# Fitting an antibody to a surface of mixed charge and hydrophobicity

Charged side chains sit beside exposed hydrophobic ones at this site on an AMP-binding enzyme from Burkholderia pseudomallei. A binder has to cover the nonpolar surface while compensating any charge that it strips of water. Nothing here comes from a binding experiment: structures and outcomes alike are computed.

Target sequence: ICGFRIELGEIEAQLAKVAGVRETVVLARDSGSPAGEKRLVAYYTGNADVAALREQATRHLPAYMVPSAYVRLDAWPLTPN

Starting antibody Fv: VH: EVQLQQSGAELVKPGASVKLSCKASGYTSPVYTVHWVKQRPGRGLEWIGRIFSLKDPVKYNLKFKSKATLTVDKPSSTAYMQLSSLTSEDSAVYYCARQDYDEGSYRMYWGQGTTLTVSS VL: QAVVTQESALTTSPGETVTLTCRSSTGAVTTSNFANWVQEKPRHLFTGLIGGTSNRIPGVPARFSGSLIGNKAALTITGAQTEDEAIYFCALLLNDLRVFGGGTKLTVL

Structure prediction before any mutation:
Amino acid sequence: ICGFRIELGEIEAQLAKVAGVRETVVLARDSGSPAGEKRLVAYYTGNADVAALREQATRHLPAYMVPSAYVRLDAWPLTPN
Amino acid sequence: EVQLQQSGAELVKPGASVKLSCKASGYTSPVYTVHWVKQRPGRGLEWIGRIFSLKDPVKYNLKFKSKATLTVDKPSSTAYMQLSSLTSEDSAVYYCARQDYDEGSYRMYWGQGTTLTVSS
Amino acid sequence: QAVVTQESALTTSPGETVTLTCRSSTGAVTTSNFANWVQEKPRHLFTGLIGGTSNRIPGVPARFSGSLIGNKAALTITGAQTEDEAIYFCALLLNDLRVFGGGTKLTVL
């Protein structure tokens, strides 16, 4: 985003450590601004607390890698429970 | 906001196949799910299945697993459902419903329905 | 074989508060069941109202709200209006499948 390379998998790995998270995917999405700015959005499955996800990311990642939004999906993983 | 336009009514013979479409227009998310739903008079709504834009793309209601095939063409934002080996039990109105995943909101939209008549 | 059960019919009057419920045969409804509420009006007009238990879909009037009450999903209409006369379906995520209830016919007299 700010000229740094961002490894989305590194963000996903940190979020996957939160209790209740089953799967995550992080995308750099358009913010909707005219300048074409990007923001990081984390999508996850499982019953996890967004505050816990944000804290995990803030604690273990540089600020520019912390997702600005966390969206819980009702789409289901391939693996059995 | 998203608008969903479904393909027009179909009249087909038993044993044939049909491919129904559902085109999304307007502000859309790259992360979405499209559901397909069957409605017959007196039978309520039956969930056929869904296709997810990212992982684990297709899930079917077991009742429809050998009947329906769900696909999506991402560049055109068009979802498709193919129904095979049609019988009179497949005569119904079929809806697509699209859920776009965005922060801070839960957006879900329904198409206008496609009437399928299977007649010998 | 999960079944989702709704009241078959309810009657209310303009200005009244009415609550529709949605029960699962598999147990208590939680936020992990992602309850969705959809309104059907004549000529097969379907409008999504509530998604993910309590999230009002953009453009839906504020009188519609979703919640969990007594192990059920609930749709509450606060200050019902005559145009709210419709059939209301809920759908629950149960064992990775969406299961619709039979629908509640709401009459506003």
């Amino acid at each position: 985003i700010c000229g740094f390379r961002i490894e989305l998998g590194e963000i996903e790995a940190q979020l996957a450590k939160v209790a209740g998270v089953r799967e995550t995917v992080v995308l750099a999405r358009d913010s909707g601004s005219p300048a074409g700015e990007k923001r990081l959005v984390a999508y996850y499955t499982g019953n996890a607390d967004v505050a816990a996800l944000r804290e995990q990311a803030t604690r273990h990642l540089p600020a520019y890698m912390v997702p600005s939004a966390y969206v819980r999906l009702d789409a289901w993983p391939l693996t059995p429970n | 906001e998203v608008q969903l336009q479904q393909s027009g009514a179909e009249l087909v013979k038993p044993g044939a196949s049909v491919k129904l479409s559902c085109k999304a227009s307007g502000y859309t998310s790259p992360v979405y799910t499209v559901h397909w739903v069957k409605q017959r008079p007196g039978r309520g709504l039956e969930w056929i299945g869904r296709i997810f834009s990212l992982k684990d793309p297709v899930k079917y209601n077991l009742k429809f697993k050998s009947k329906a095939t769900l696909t999506v063409d991402k560049p055109s934002s068009t979802a498709y459902m193919q129904l095979s080996s049609l019988t009179s039990e497949d005569s119904a109105v079929y809806y697509c419903a699209r859920q776009d995943y965005d922060e801070g909101s839960y957006r879900m939209y329904w198409g206008q329905g496609t009437t399928l008549t299977v007649s010998s | 074989q999960a079944v989702v059960t709704q009241e078959s019919a309810l009657t209310t009057s303009p200005g009244e508060t009415v609550t529709l419920t949605c029960r699962s045969s598999t147990g208590a409804v939680t936020t992990s069941n992602f309850a969705n509420w959809v309104q059907e009006k004549p000529r097969h007009l379907f409008t999504g109202l509530i998604g993910g238990t309590s999230n009002r879909i953009p453009g839906v009037p504020a009188r519609f709200s979703g919640s969990l009450i007594g192990n059920k999903a609930a749709l509450t209409i606060t200050g019902a209006q005559t145009e709210d006369e419709a059939i209301y379906f809920c759908a629950l995520l149960l064992n990775d499948l969406r299961v619709f209830g039979g629908g509640t016919k709401l009459t506003v007299l």

Antibody residues carry HC (heavy chain) or LC (light chain), and unlabelled residues belong to the target. Numbering is sequential along each chain.

At the start, HC Asp102 pairs with target Arg29, HC Glu103 with Arg39, and LC Arg98 with Asp74. HC Tyr101 and LC Phe34 lie against Leu73 and Asp74. Each design is compared with its parent, the best design so far.

## Around Asp74 and the target's arginines

HC D56S + LC F34Y is predicted to diminish binding. The antibody adopts a different pose, in which LC Tyr34 rests on Ala75, whereas the phenylalanine covered Arg72, Leu73 and Asp74. HC residue 56 only grazes the target in either model. The added hydroxyl may fit poorly, but the two replacements cannot be separated.

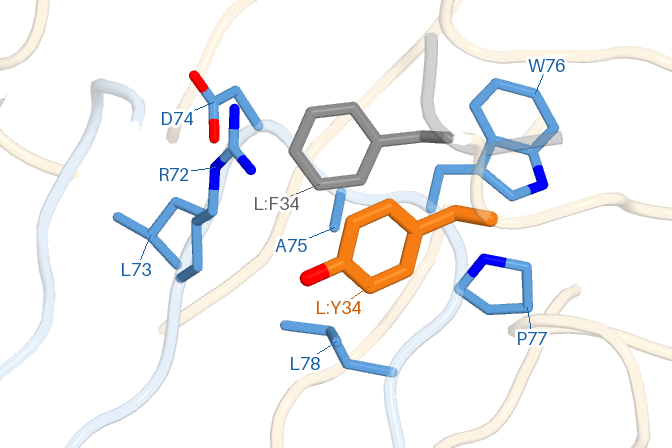
LC F34Y beside target Arg72 to Leu78, with the old side chain gray, the new one orange and target residues blue. Each close-up shows one of several predicted models, with close polar atoms joined by dashes; the text goes by what most predictions agree on, which may be fewer bonds.

HC D102E + HC Y106Q leaves predicted binding about the same, so the parent stays. The longer acid keeps the salt bridge to Arg29, and HC Gln106 hydrogen-bonds to the Arg72 backbone, where the tyrosine only brushed Asp74. Arg29 gains a hydrogen bond from HC Tyr27 but loses those from HC Ser29 and the HC Tyr101 backbone, so the changes may cancel.

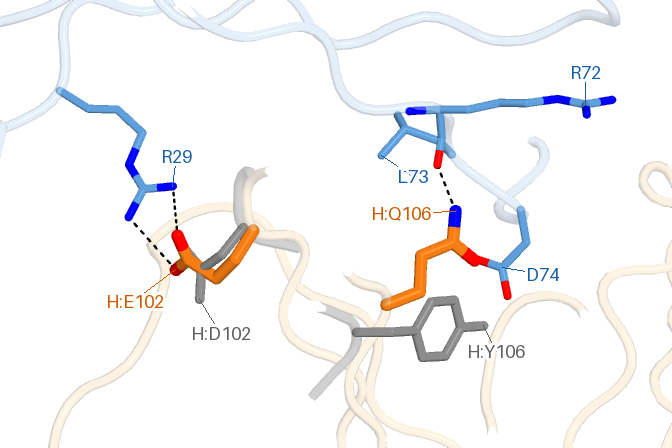
HC D102E + HC Y106Q with target Arg29, Arg72, Leu73 and Asp74.

HC P30Y + HC Y101M + LC L93F is predicted to diminish binding sharply. In the parent, HC Pro30 rests on Arg29, LC Leu93 touches Asp74, and HC Tyr101 hydrogen-bonds to both. The variant cannot be placed reliably, so losing the tyrosine's ring and hydroxyl is only one possible cause.

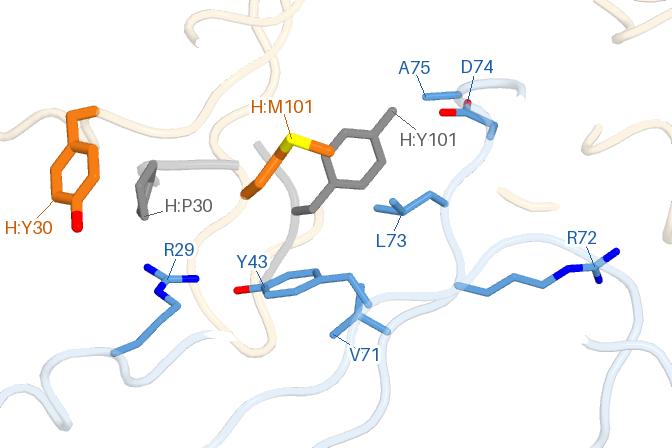
HC Y101M + HC P30Y laid onto the parent's pose, near target Arg29, Leu73 and Asp74.

With LC D96A + LC R98G, binding is predicted to diminish. LC Asp96 lay against Trp76 and LC Arg98 paired with Asp74, but neither small substitute keeps a steady contact. The HC Tyr101 backbone also loses its bond to Arg29. Depriving Asp74 of its countercharge is plausibly costly.

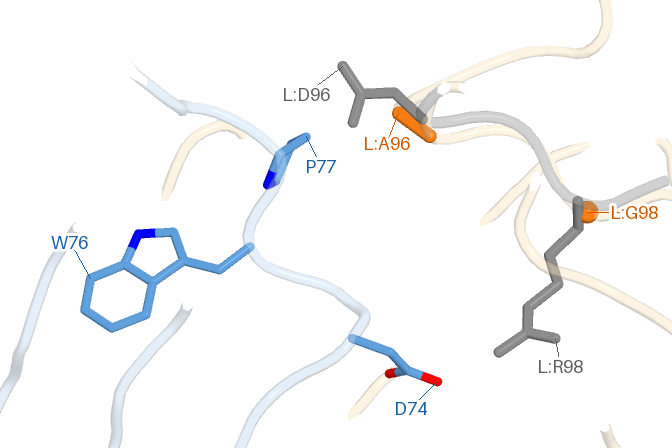
LC D96A + LC R98G with target Asp74, Trp76 and Pro77.

LC S32D + LC L93F is predicted to boost binding and becomes the parent. At LC position 32, a hydrogen bond to Arg72 becomes a salt bridge. LC Phe93 spreads over Asp74, Ala75 and Trp76, where leucine reached only Asp74. Elsewhere, HC Leu54 meets Val25 and HC Ser29 loses its bond to Arg29. Charge pairing and broader packing may both contribute.

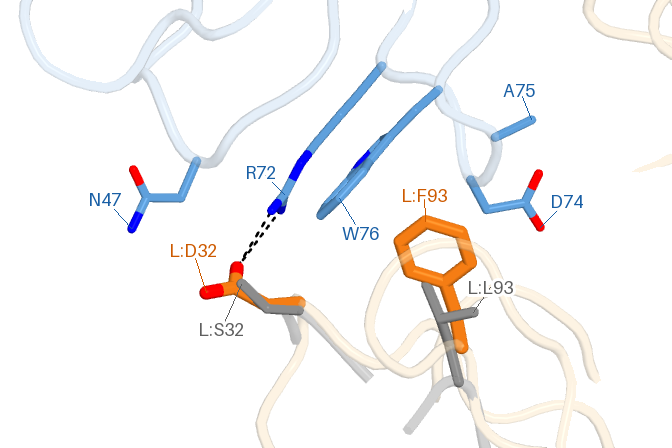
LC S32D + LC L93F with target Arg72, Asp74, Ala75 and Trp76.

## The heavy-chain loops and their neighbors

HC F52Y + HC Y106F is predicted to diminish binding greatly. One replacement adds a hydroxyl to a ring lying on nonpolar Leu73 and Pro77. The other removes the hydroxyl from HC Tyr106, which in this parent hydrogen-bonds to Asp74. Either could hurt, but no dependable structure emerges to show how.

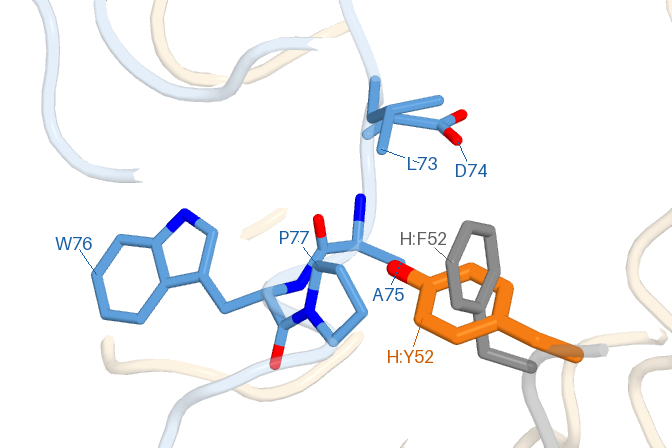
HC F52Y laid onto the parent's pose, beside target Leu73 to Pro77.

For HC Y101R + HC D102Y, binding is predicted to diminish steeply. The design gives up both the ring covering Leu73 and Asp74 and the acid paired with Arg29. Its pose is uncertain, though a new positive charge near Arg29 could add repulsion.

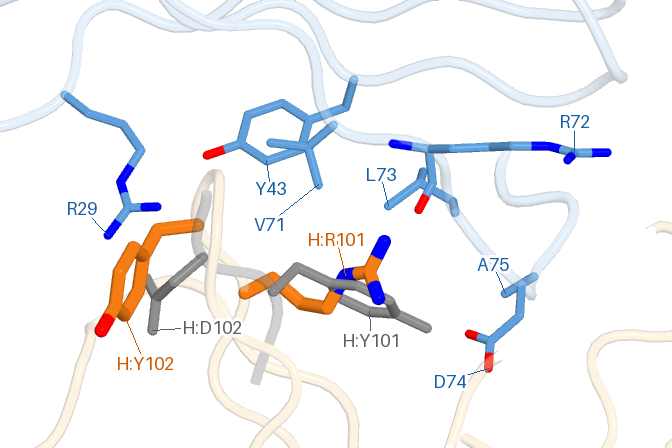
HC Y101R + HC D102Y laid onto the parent's pose, near target Arg29, Leu73 and Asp74.

HC F52L + HC K55F + HC D102E is predicted to boost binding, and all three replacements carry forward. HC residue 52 moves from Leu73 and Pro77 to Leu78, previously touched by HC Lys55, while HC Phe55 reaches Val25, Thr79 and Pro80. HC Glu102 keeps the Arg29 bridge, although the HC Tyr101 backbone bond is lost. A better hydrophobic fit of CDR-H2, the second heavy-chain binding loop, is a reasonable inference.

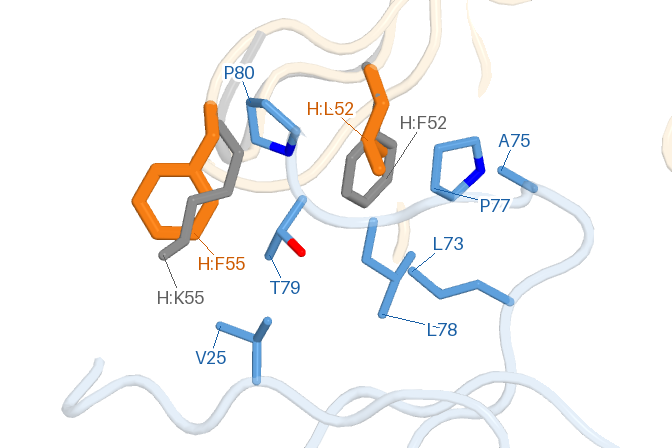
HC F52L + HC K55F with target Val25, Leu73 and Pro77 to Pro80.

HC Y101Q + LC F34Y is predicted to diminish binding severely. Both original rings lie on the stretch from Arg72 to Asp74, with HC Tyr101 hydrogen-bonding to Asp74. Glutamine can offer such a bond but lacks the broad, flat face. Without a trustworthy pose, neither replacement can be singled out.

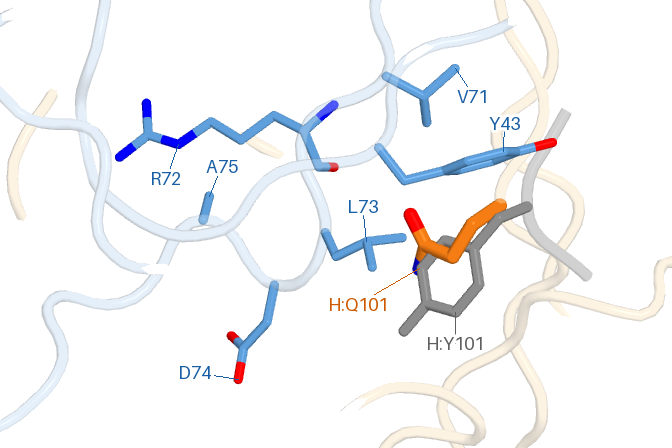
HC Y101Q near target Tyr43 and Val71 to Ala75.

The combination HC S29R + HC L52I + HC E103N is predicted to diminish binding greatly. It removes the charge that pairs with Arg39, changes the branching against Leu78, and puts an arginine where serine skimmed target Arg29. The electrostatics look less suitable, but the new contacts remain unresolved.

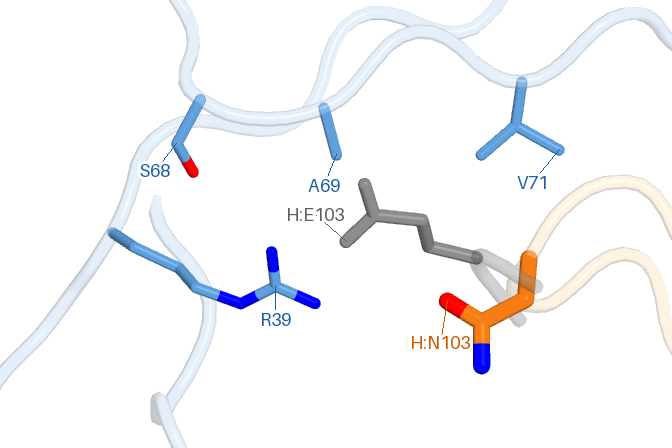
HC E103N laid onto the parent's pose, near target Arg39 and Ala69.

HC L54I + LC R98K is predicted to diminish binding. HC residue 54 leaves Val25 and Leu27 for Leu73, and HC Pro57 comes off Pro77. LC Lys98 keeps the positive charge yet loses the Asp74 bridge, suggesting that arginine's reach and forked tip matter.

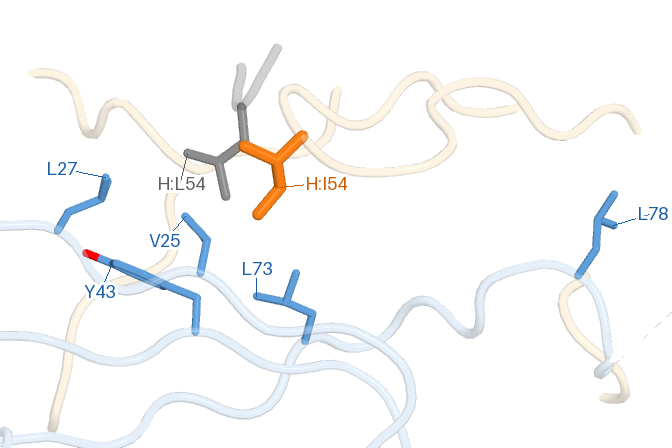
HC L54I with target Val25, Leu27 and Leu73.

With HC F55R + HC E103Y, binding is predicted to diminish sharply. In a different pose, HC Arg55 hydrogen-bonds around Arg22, Glu23 and Thr45 instead of covering Val25, Thr79 and Pro80. HC Tyr103 lies against Arg29, Ser31, Arg39 and Val41 but cannot form the Arg39 salt bridge. These new contacts apparently fail to repay the losses.

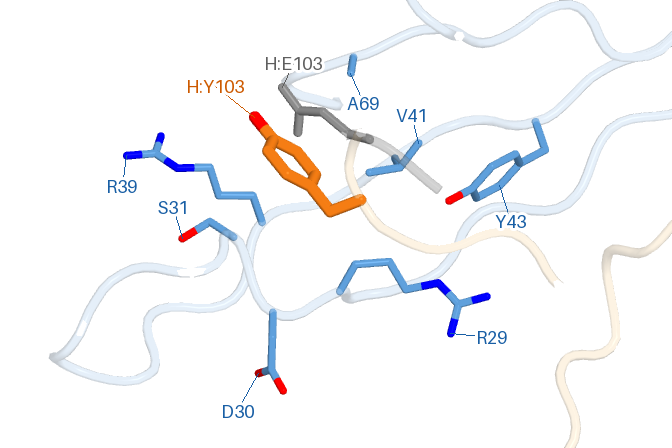
HC E103Y near target Arg29, Arg39 and Val41, with the parent laid onto the new pose.

## The CDR1 loops and adjoining contacts

LC T31Q + LC D32A is predicted to diminish binding greatly. Alanine loses the Arg72 salt bridge and only skims Asn47 and Arg72, while HC Tyr101 gains contact with Val71. LC residue 31 goes from a marginal contact to no steady one, making the missing acid the likelier cause.

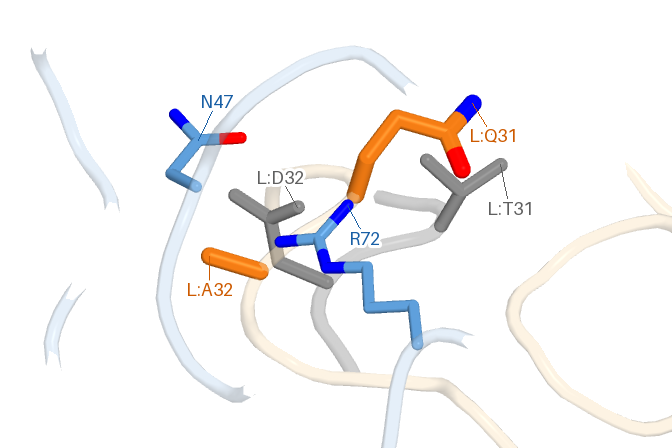
LC T31Q + LC D32A with target Asn47 and Arg72.

For HC S29N + HC L52F, binding is predicted to diminish steeply. HC Asn29 gains a hydrogen bond to Arg29, but the restored phenylalanine sits on Leu73 and Ala75 rather than Leu78. HC Leu54 loses Val25, HC Pro57 loses Pro77, and HC Tyr106 loses its Asp74 bond. The larger ring may unsettle a loop that now carries HC Phe55.

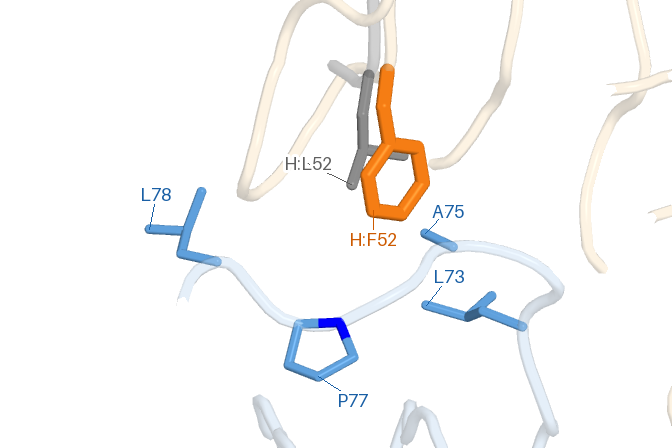
HC L52F with target Leu73, Ala75, Pro77 and Leu78.

HC L54I + HC E102D is predicted to diminish binding. The shorter acid still pairs with Arg29, but isoleucine again trades Val25 and Leu27 for Leu73. The pose shifts, parting HC Pro57 from Pro77 and breaking the HC Tyr106 bond to Asp74. This recurrence suggests that leucine's shape suits the patch better.

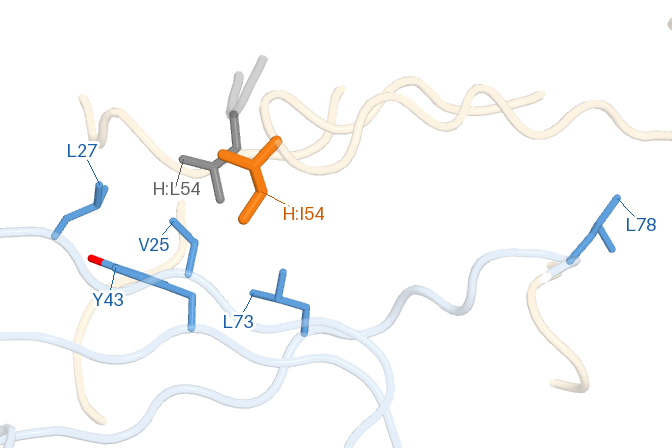
HC L54I among target Val25, Leu27, Tyr43 and Leu73.

HC T33I + LC T31F + LC R98L is predicted to diminish binding severely. The two threonines only graze Ala75 and Arg72, respectively, whereas LC Arg98 supplies the Asp74 bridge. No reliable pose results, but leucine cannot compensate that charge.

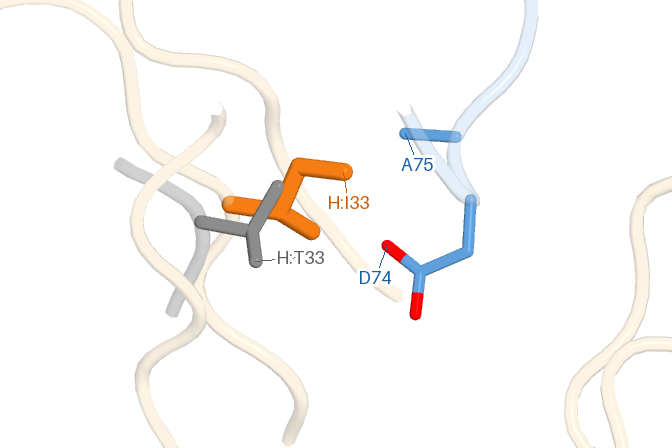
HC T33I laid onto the parent's pose, beside target Asp74 and Ala75.

HC T28L + LC L94I is predicted to boost binding and is kept. Neither position touches the target steadily, before or after. HC Tyr106 switches its hydrogen bond from Asp74 to the Arg72 backbone, but the contacts do not clearly explain the gain.

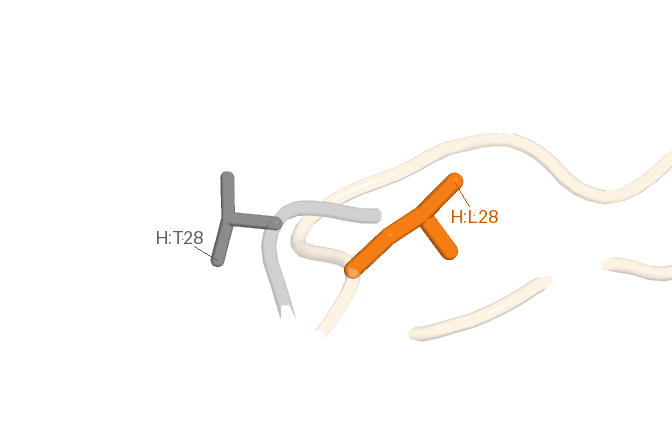
HC T28L, with the parent laid onto the new pose and no target residue close enough to draw.

## The interface as a whole

This last design is the best overall, with a confidently modelled interface and far better predicted binding than the start. It carries HC T28L + HC F52L + HC K55F + HC D102E + LC S32D + LC L93F + LC L94I.

Final antibody Fv: VH: EVQLQQSGAELVKPGASVKLSCKASGYLSPVYTVHWVKQRPGRGLEWIGRILSLFDPVKYNLKFKSKATLTVDKPSSTAYMQLSSLTSEDSAVYYCARQDYEEGSYRMYWGQGTTLTVSS VL: QAVVTQESALTTSPGETVTLTCRSSTGAVTTDNFANWVQEKPRHLFTGLIGGTSNRIPGVPARFSGSLIGNKAALTITGAQTEDEAIYFCALFINDLRVFGGGTKLTVL

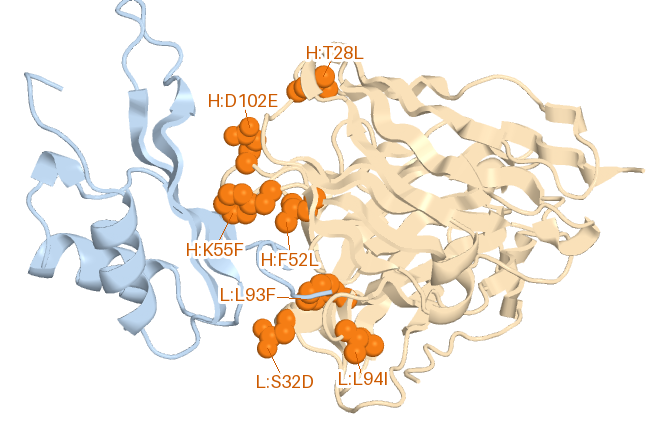
The final complex, with the target pale blue, the antibody pale orange and side chains that differ from the start as orange spheres.

Because the replacements came in groups, preferences at single positions are inferences. The predictions favor matched charges: arginine at LC 98 for Asp74, aspartate at LC 32 for Arg72, and an acid of either length at HC 102 for Arg29. They also favor keeping HC Glu103, although the final model shows it against Ala69 without its earlier Arg39 bridge.

Aromatic rings are favored along Arg72 to Trp76, supplied by HC Tyr101, LC Phe34 and LC Phe93, with LC Asp96 hydrogen-bonding to the Trp76 backbone and Thr79. The nonpolar surface suits HC Leu52 on Ala75 and Pro77, HC Leu54 on Val25, Leu27 and Tyr43, and HC Phe55 on Val25 and Leu78.

The predictions disfavor removing the charge partners, replacing HC Tyr101, or adding hydroxyls at LC 34 and HC 52. Even conservative swaps, such as lysine at LC 98 or isoleucine at HC 54, appear only in designs with weaker predicted binding.